Shaping an antibody against a FeoA-like domain

The target is a FeoA-like domain-containing protein from Chloroflexota, related to small components of bacterial ferrous iron uptake. The sequence used may be just one domain of it.

Target sequence: MVLIDAECGQSVRIISYTGGHGVISKLRQLSLMPGDSVQIVKKAPLRGPVLIESQGRSVALGRGIAARVQVEVI

The binder is an antibody Fv, with residues numbered sequentially along each chain.

Starting heavy and light chains: VH: QVQLVQSGAEVKKPGASVKVSCKASGYTYEYLIMHWVRQAPGQGLEWMGEIDLDDDDTNYNEKFNTRVTMTRDTSTSTVYMELSSLRSEDTAVYYCVLYILGTKKPVPRYWGQGTTVTVSS VL: DIQLTQSPSFLSASVGDRVTITCSASTSLFNLEWYQQKPGKAPKLLIYTVKNLQSGVPSRFSGSGSGTEFTLTISSLQPEDFATYYCHQRYGGTYTFGQGTKLEIK

Computed backbone of the complex, before any changes:
Amino acid sequence: MVLIDAECGQSVRIISYTGGHGVISKLRQLSLMPGDSVQIVKKAPLRGPVLIESQGRSVALGRGIAARVQVEVI
Amino acid sequence: QVQLVQSGAEVKKPGASVKVSCKASGYTYEYLIMHWVRQAPGQGLEWMGEIDLDDDDTNYNEKFNTRVTMTRDTSTSTVYMELSSLRSEDTAVYYCVLYILGTKKPVPRYWGQGTTVTVSS
Amino acid sequence: DIQLTQSPSFLSASVGDRVTITCSASTSLFNLEWYQQKPGKAPKLLIYTVKNLQSGVPSRFSGSGSGTEFTLTISSLQPEDFATYYCHQRYGGTYTFGQGTKLEIK
Repeated sequence: MVLIDAECGQSVRIISYTGGHGVISKLRQLSLMPGDSVQIVKKAPLRGPVLIESQGRSVALGRGIAARVQVEVI
Repeated sequence: QVQLVQSGAEVKKPGASVKVSCKASGYTYEYLIMHWVRQAPGQGLEWMGEIDLDDDDTNYNEKFNTRVTMTRDTSTSTVYMELSSLRSEDTAVYYCVLYILGTKKPVPRYWGQGTTVTVSS
Repeated sequence: DIQLTQSPSFLSASVGDRVTITCSASTSLFNLEWYQQKPGKAPKLLIYTVKNLQSGVPSRFSGSGSGTEFTLTISSLQPEDFATYYCHQRYGGTYTFGQGTKLEIK
């Protein structure tokens, strides 16, 4: 499944991501790598960002980026 | 229902360029990524790069980064892969592979029929 | 740059045999796939995310492994299973295939 489709409150592991260099660079800048566990905190209304928690920090991802991150439920 | 139709076989001389097309049809819009994979005769599969069909941004295999260009024509739903400065070792079958990102497990992927490119003097 | 090394590169086996193919990665992987390819055709996905069968793939195929070591097993080889098999990884922004394992009929 992709990160954008995970449910609020789920914990997921990033297994891969794909896209252009901009998506890949953004995810690396945010220190989101395959193997990392994240929790879905909130999905903003009107197709707003997905709020996740990773390693004690909050990260907001645009839904376009979140659609390119493949995950599995833990 | 999803179909990828690639352009026909090509014969090129060393130093030339080749531009392979891949026309995609039969999908409902989602987030789309097109990959290109090649296979030399009797050899394994080699990933060349990807193009994001939402914003045309690309990510190339470092091996091809100076020689490959991937582009898209939205009006014809056609993706192009151009490989320049051809060498004999670029002789291969070139595949386009469409990934449709969404809820399905696994992420759906569809392969084109392949395009044979022969580089010979 | 992530390298996948398959073992063996070539395997001769009989119908009914159990076959195991291994894939070693240069780093820990979380999205390891297995493809089957027959001559003149595009590769076909067999196993996704290490162990899950793609729809329509017979249950004699199985995948296992974790970290850097992964296996594809065919429990009872059938005539249609003679093909080349590739492991494939999709680590964030890099994508590689193993060199392939050609499985031939004895």

The site centers on the target's R13–Y17 strand and T18–G20 loop. Around them lie M33, P34 and G35, and the helical residues D5, H21, G22, I24, R28 and R68. Residues marked heavy or light belong to the antibody, and all others to the target. Every structure and binding outcome here is computed, not measured. Each step mutates the reference, the best design so far.

Is the starting design with heavy N59Y, light F30S and light N31V predicted to bind more strongly? No, it appears to bind more weakly. In the reference, heavy N59 rests against G20 and I24, light F30 covers R13, I15, P34 and G35, and light N31 hydrogen-bonds to S16. The variant cannot be placed reliably, so its contacts are unknown. Serine probably covers too little and valine's side chain cannot hydrogen-bond, but no mutation can be singled out.

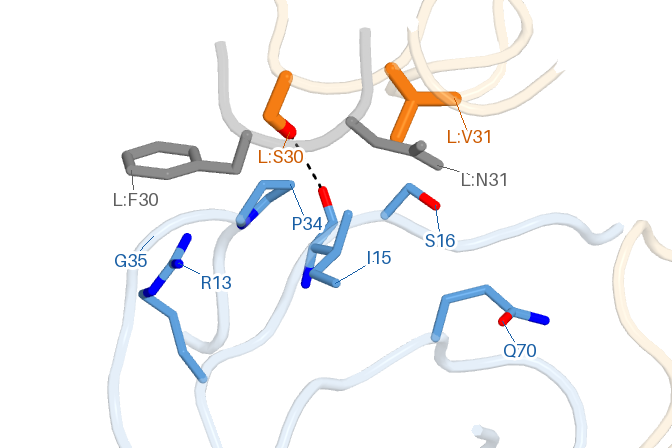
Light F30S and N31V near I15, S16 and P34, with old side chains gray, new ones orange and target residues blue. In every panel, a dashed line is a polar contact in that particular model; the description keeps to bonds found in a majority of the models.

Do heavy G102R and light Y91K compromise predicted recognition of the target? Yes, recognition is compromised, and the pose becomes uncertain. Heavy G102 only grazes V2 and D5, while light Y91 lies against M33 and P34. Arginine may be too large for the first spot, and charged lysine may suit the nonpolar second one poorly.

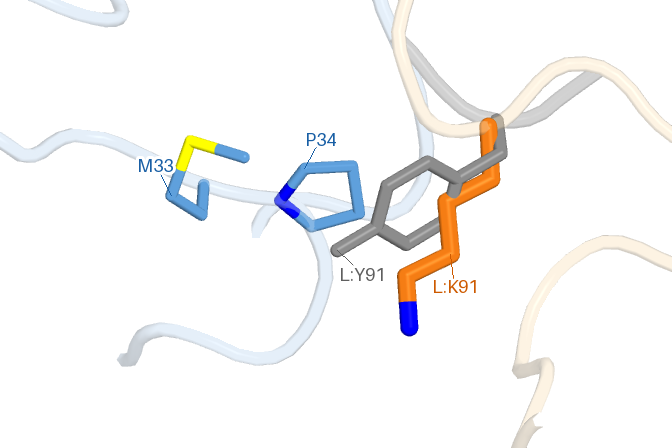
Light Y91K beside M33 and P34, with the variant laid onto the reference pose.

Are heavy D57A, L101F and T103I expected to increase affinity? No; a decrease is expected, with no dependable pose. Heavy D57 hydrogen-bonds to the backbone of H21 and G22, heavy L101 contacts T18 and R68, and heavy T103 touches D5. Aspartate suits the exposed backbone amides at the start of a helix, so alanine may forfeit an anchor. The two bulkier nonpolar replacements could also contribute.

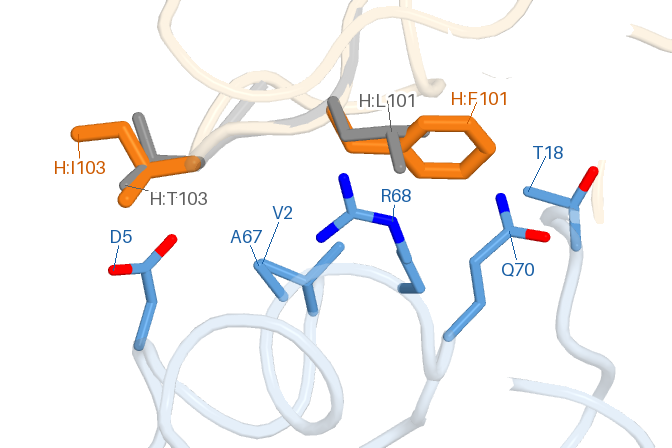
Heavy L101F and T103I near D5, T18 and R68, overlaid on the reference pose.

What is the predicted binding outcome of heavy Y31F, heavy G102L and light Y91I? A reduction. Heavy Y31 sits against G64, A67 and R68, and phenylalanine removes only its hydroxyl. Leucine adds bulk near V2 and D5, and isoleucine replaces the ring beside M33 and P34. Without a trustworthy pose, the cause stays open.

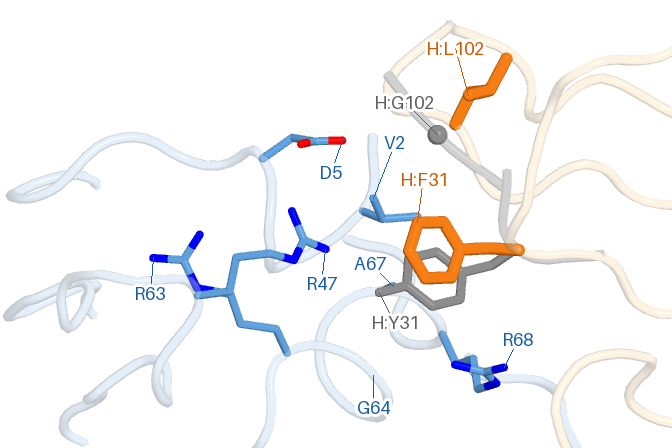
Heavy Y31F and G102L near V2, D5, A67 and R68, overlaid on the reference pose.

Is the heavy T103H variant predicted to bind more strongly? Yes, it appears to, and it becomes the reference. Threonine simply leans on D5, whereas histidine forms a hydrogen bond with it that involves backbone atoms. This lone mutation earns the credit, plausibly by seating the heavy CDR3 loop better against an acidic residue.

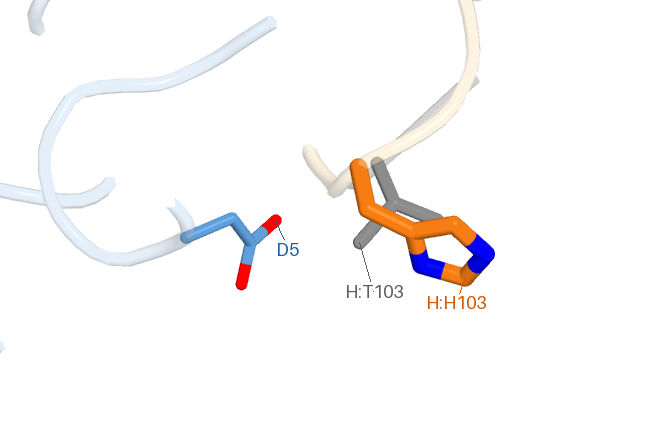
Heavy T103H beside D5.

Do heavy D54Q and H103Y compromise predicted recognition? Yes, severely, and no clear pose emerges. Heavy D54 forms a salt bridge with R68, which neutral glutamine cannot make. Tyrosine at heavy 103 may also disturb the hydrogen bond to D5. Either could account for the loss.

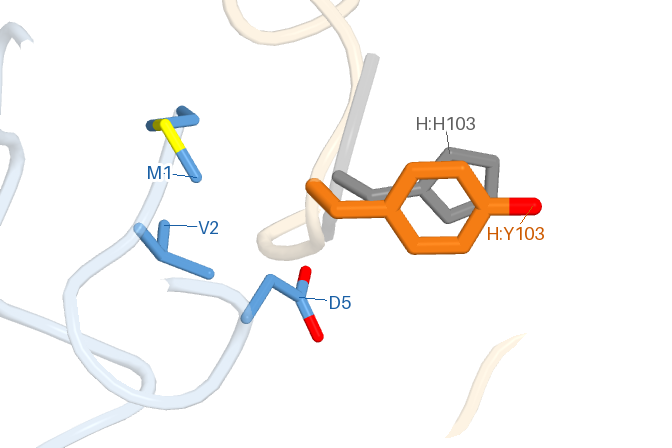
Heavy H103Y near M1, V2 and D5, overlaid on the reference pose.

Are heavy D57E and light R90H expected to increase affinity? No; a large decrease is expected. Glutamate keeps the charge of heavy D57 but reaches farther, perhaps overshooting the backbone of H21 and G22. Light R90 only brushes I15, S16 and Q70, so histidine might act through loop shape. The variant's placement is too uncertain to tell.

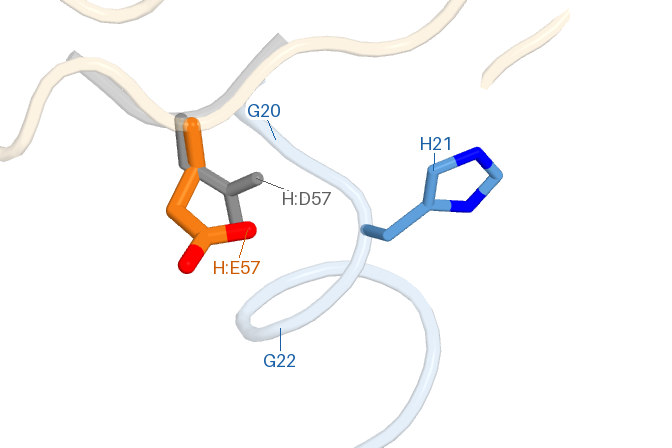
Heavy D57E beside G20, H21 and G22.

What is the predicted binding outcome of heavy G102S? A large reduction, with an unresolved pose. The glycine's faint contact with V2 and D5 does not explain this. Since the arginine and leucine variants also lose, the loop may need a backbone conformation that glycine adopts most easily, or may lack room for a side chain.

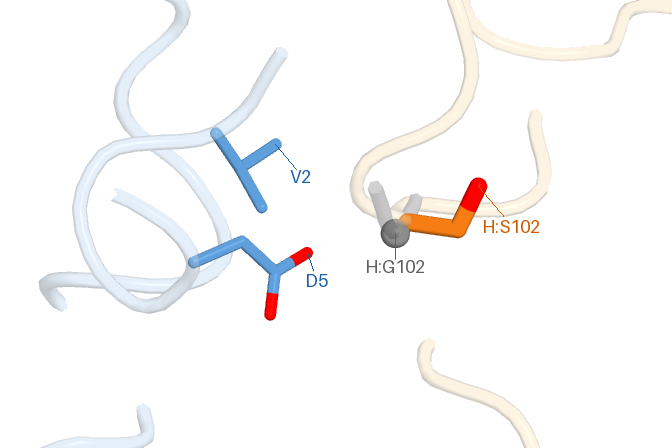
Heavy G102S near V2 and D5, overlaid on the reference pose.

Is the light Y91L variant predicted to bind more strongly? No, it appears to bind far more weakly. The reference tyrosine now rests on P34, and the leucine variant has no reliable placement. Aromatic rings sit well against proline, and leucine's branched shape may fit poorly here. Being nonpolar is apparently not enough.

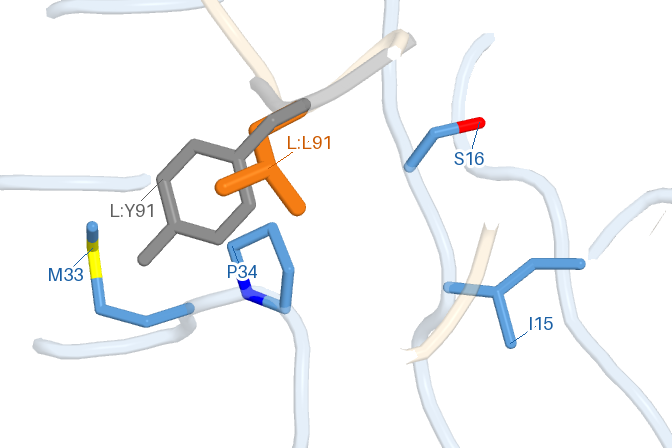
Light Y91L near M33 and P34.

Do light F30Y, Y91G and G92S compromise predicted recognition? No, recognition improves, and all three are carried forward. Light Y30 keeps the ring's contact with I15, P34 and G35, though not with R13. Light G91 gives up P34 but forms a main-chain hydrogen bond with the backbone of Y17. Light 92, which in the reference only skims the target, now settles against Y17 and P34 and makes a backbone hydrogen bond to R28. Glycine may let the loop approach closely while serine takes over at P34, something the other replacements at light 91 would not offer. The credit belongs to the set.

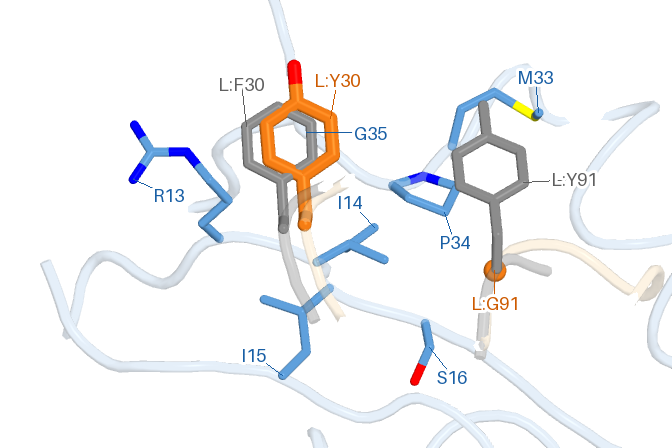
Light F30Y and Y91G near I15, S16, P34 and G35.

Are heavy D57L and light N31L expected to increase affinity? No; a steep decrease is expected, and the pose is uncertain. Heavy D57 hydrogen-bonds to the backbone of H21 and G22, and light N31 to S16 and Q70. Leucine is similar in size to both, but its side chain cannot make these bonds, which probably leaves polar target groups without partners.

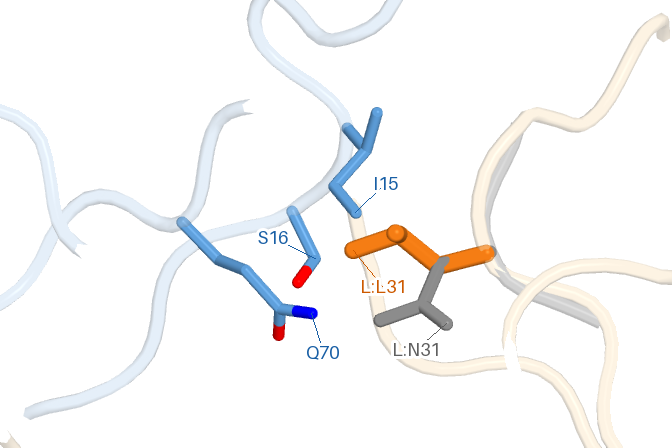
Light N31L near I15, S16 and Q70, overlaid on the reference pose.

What is the predicted binding outcome of light Y30F, G91Y and T94S? A large reduction, without a credible pose. Light Y30 loses its hydroxyl beside I15, P34 and G35, while light T94 has no lasting target contact to lose. Restoring tyrosine at light 91, now next to S92, may crowd the loop and break its backbone bond to Y17, though that mutation is not isolated.

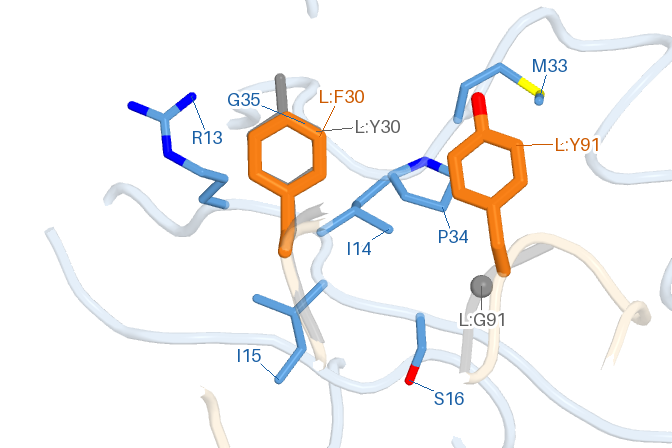
Light Y30F and G91Y near I15, M33, P34 and G35.

Is the variant with heavy D57E, heavy V107I and light S92G predicted to bind more strongly? No, it appears far weaker and cannot be positioned with confidence. Glutamate again lengthens the side chain facing H21 and G22, and heavy V107 hardly reaches Q70. Glycine at light 92 may sacrifice the serine's fit against Y17 and P34 and loosen the backbone bond to R28.

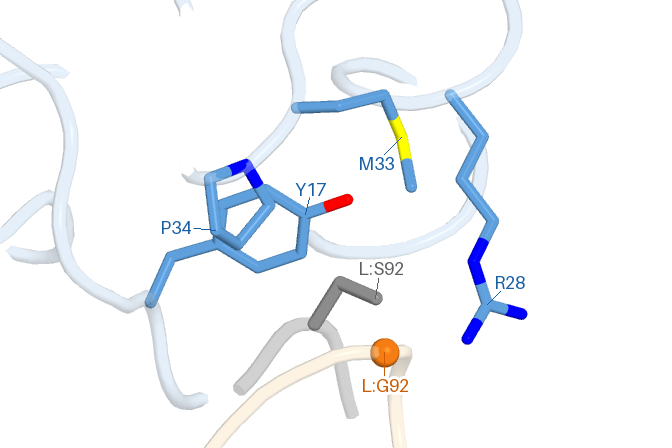
Light S92G near Y17, R28 and P34, overlaid on the reference pose.

Do heavy Y31S and light R90L compromise predicted recognition? No, recognition improves greatly, giving a new reference. Heavy 31 goes from resting on A67 and R68 to scarcely meeting them. Light 90 remains marginal near I15 and S16 and no longer brushes T18, while light Y95 gains close contact with T18. These contacts do not explain so large a gain. Removing a bulky ring and a positive charge may let the surfaces settle together.

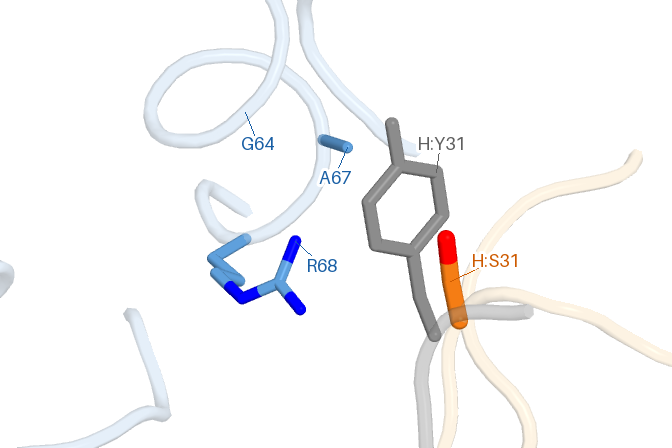
Heavy Y31S near G64, A67 and R68.

Are heavy S31Y and V107I expected to increase affinity? No; a decrease is expected, and the reference stands. The restored tyrosine contacts G64, A67 and R68, isoleucine reaches Q70 where valine had no steady contact, and heavy K105 now meets M1. More contact evidently need not improve the prediction. The result fits a preference for a small residue at heavy 31, but the isoleucine could be responsible.

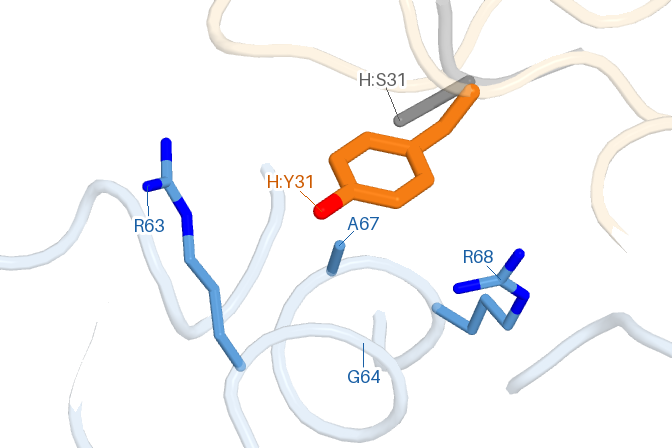
Heavy S31Y near G64, A67 and R68.

The best design overall carries heavy Y31S and T103H with light F30Y, R90L, Y91G and G92S. It is predicted to bind far better than the starting design, and its interface is modeled with confidence.

Final heavy and light chains: VH: QVQLVQSGAEVKKPGASVKVSCKASGYTYESLIMHWVRQAPGQGLEWMGEIDLDDDDTNYNEKFNTRVTMTRDTSTSTVYMELSSLRSEDTAVYYCVLYILGHKKPVPRYWGQGTTVTVSS VL: DIQLTQSPSFLSASVGDRVTITCSASTSLYNLEWYQQKPGKAPKLLIYTVKNLQSGVPSRFSGSGSGTEFTLTISSLQPEDFATYYCHQLGSGTYTFGQGTKLEIK

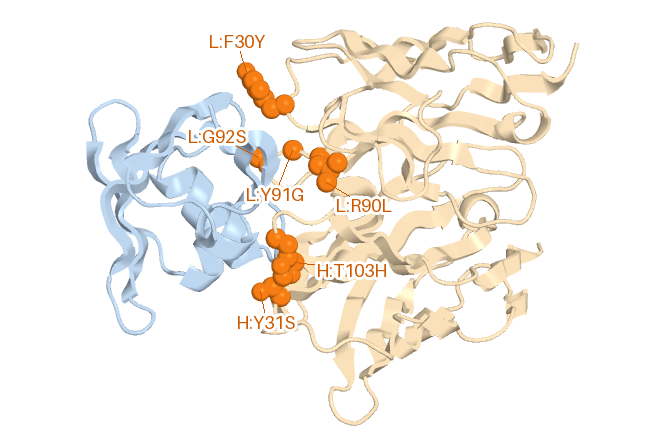
The whole final complex, with the target pale blue, the binder pale orange and side chains that differ from the start as orange spheres.

Against this target, the predictions favor close hydrogen bonding along the stretch from S16 to G22. Heavy H35, heavy E50 and light Y95 supply polar partners for T18, and light N31 supplies one for S16. Heavy D57, a short acid, and the heavy T58 backbone hold the start of the helix at H21. Heavy D52 offers R68 a negative charge, with nonpolar heavy L101 alongside, while histidine at heavy 103 suits D5. These positions are retained in the best design, though most are not tested alone.

The predictions also favor an aromatic ring at light 30 over I15 and P34, and compact glycine and serine at light 91 and 92 beside Y17. Serine at heavy 31 and leucine at light 90 are favored as a pair. The clearest things to avoid are a side chain at heavy 102 and leucine at light 91. Variants that replace heavy D57 or light N31 also consistently fare worse, although always alongside other mutations.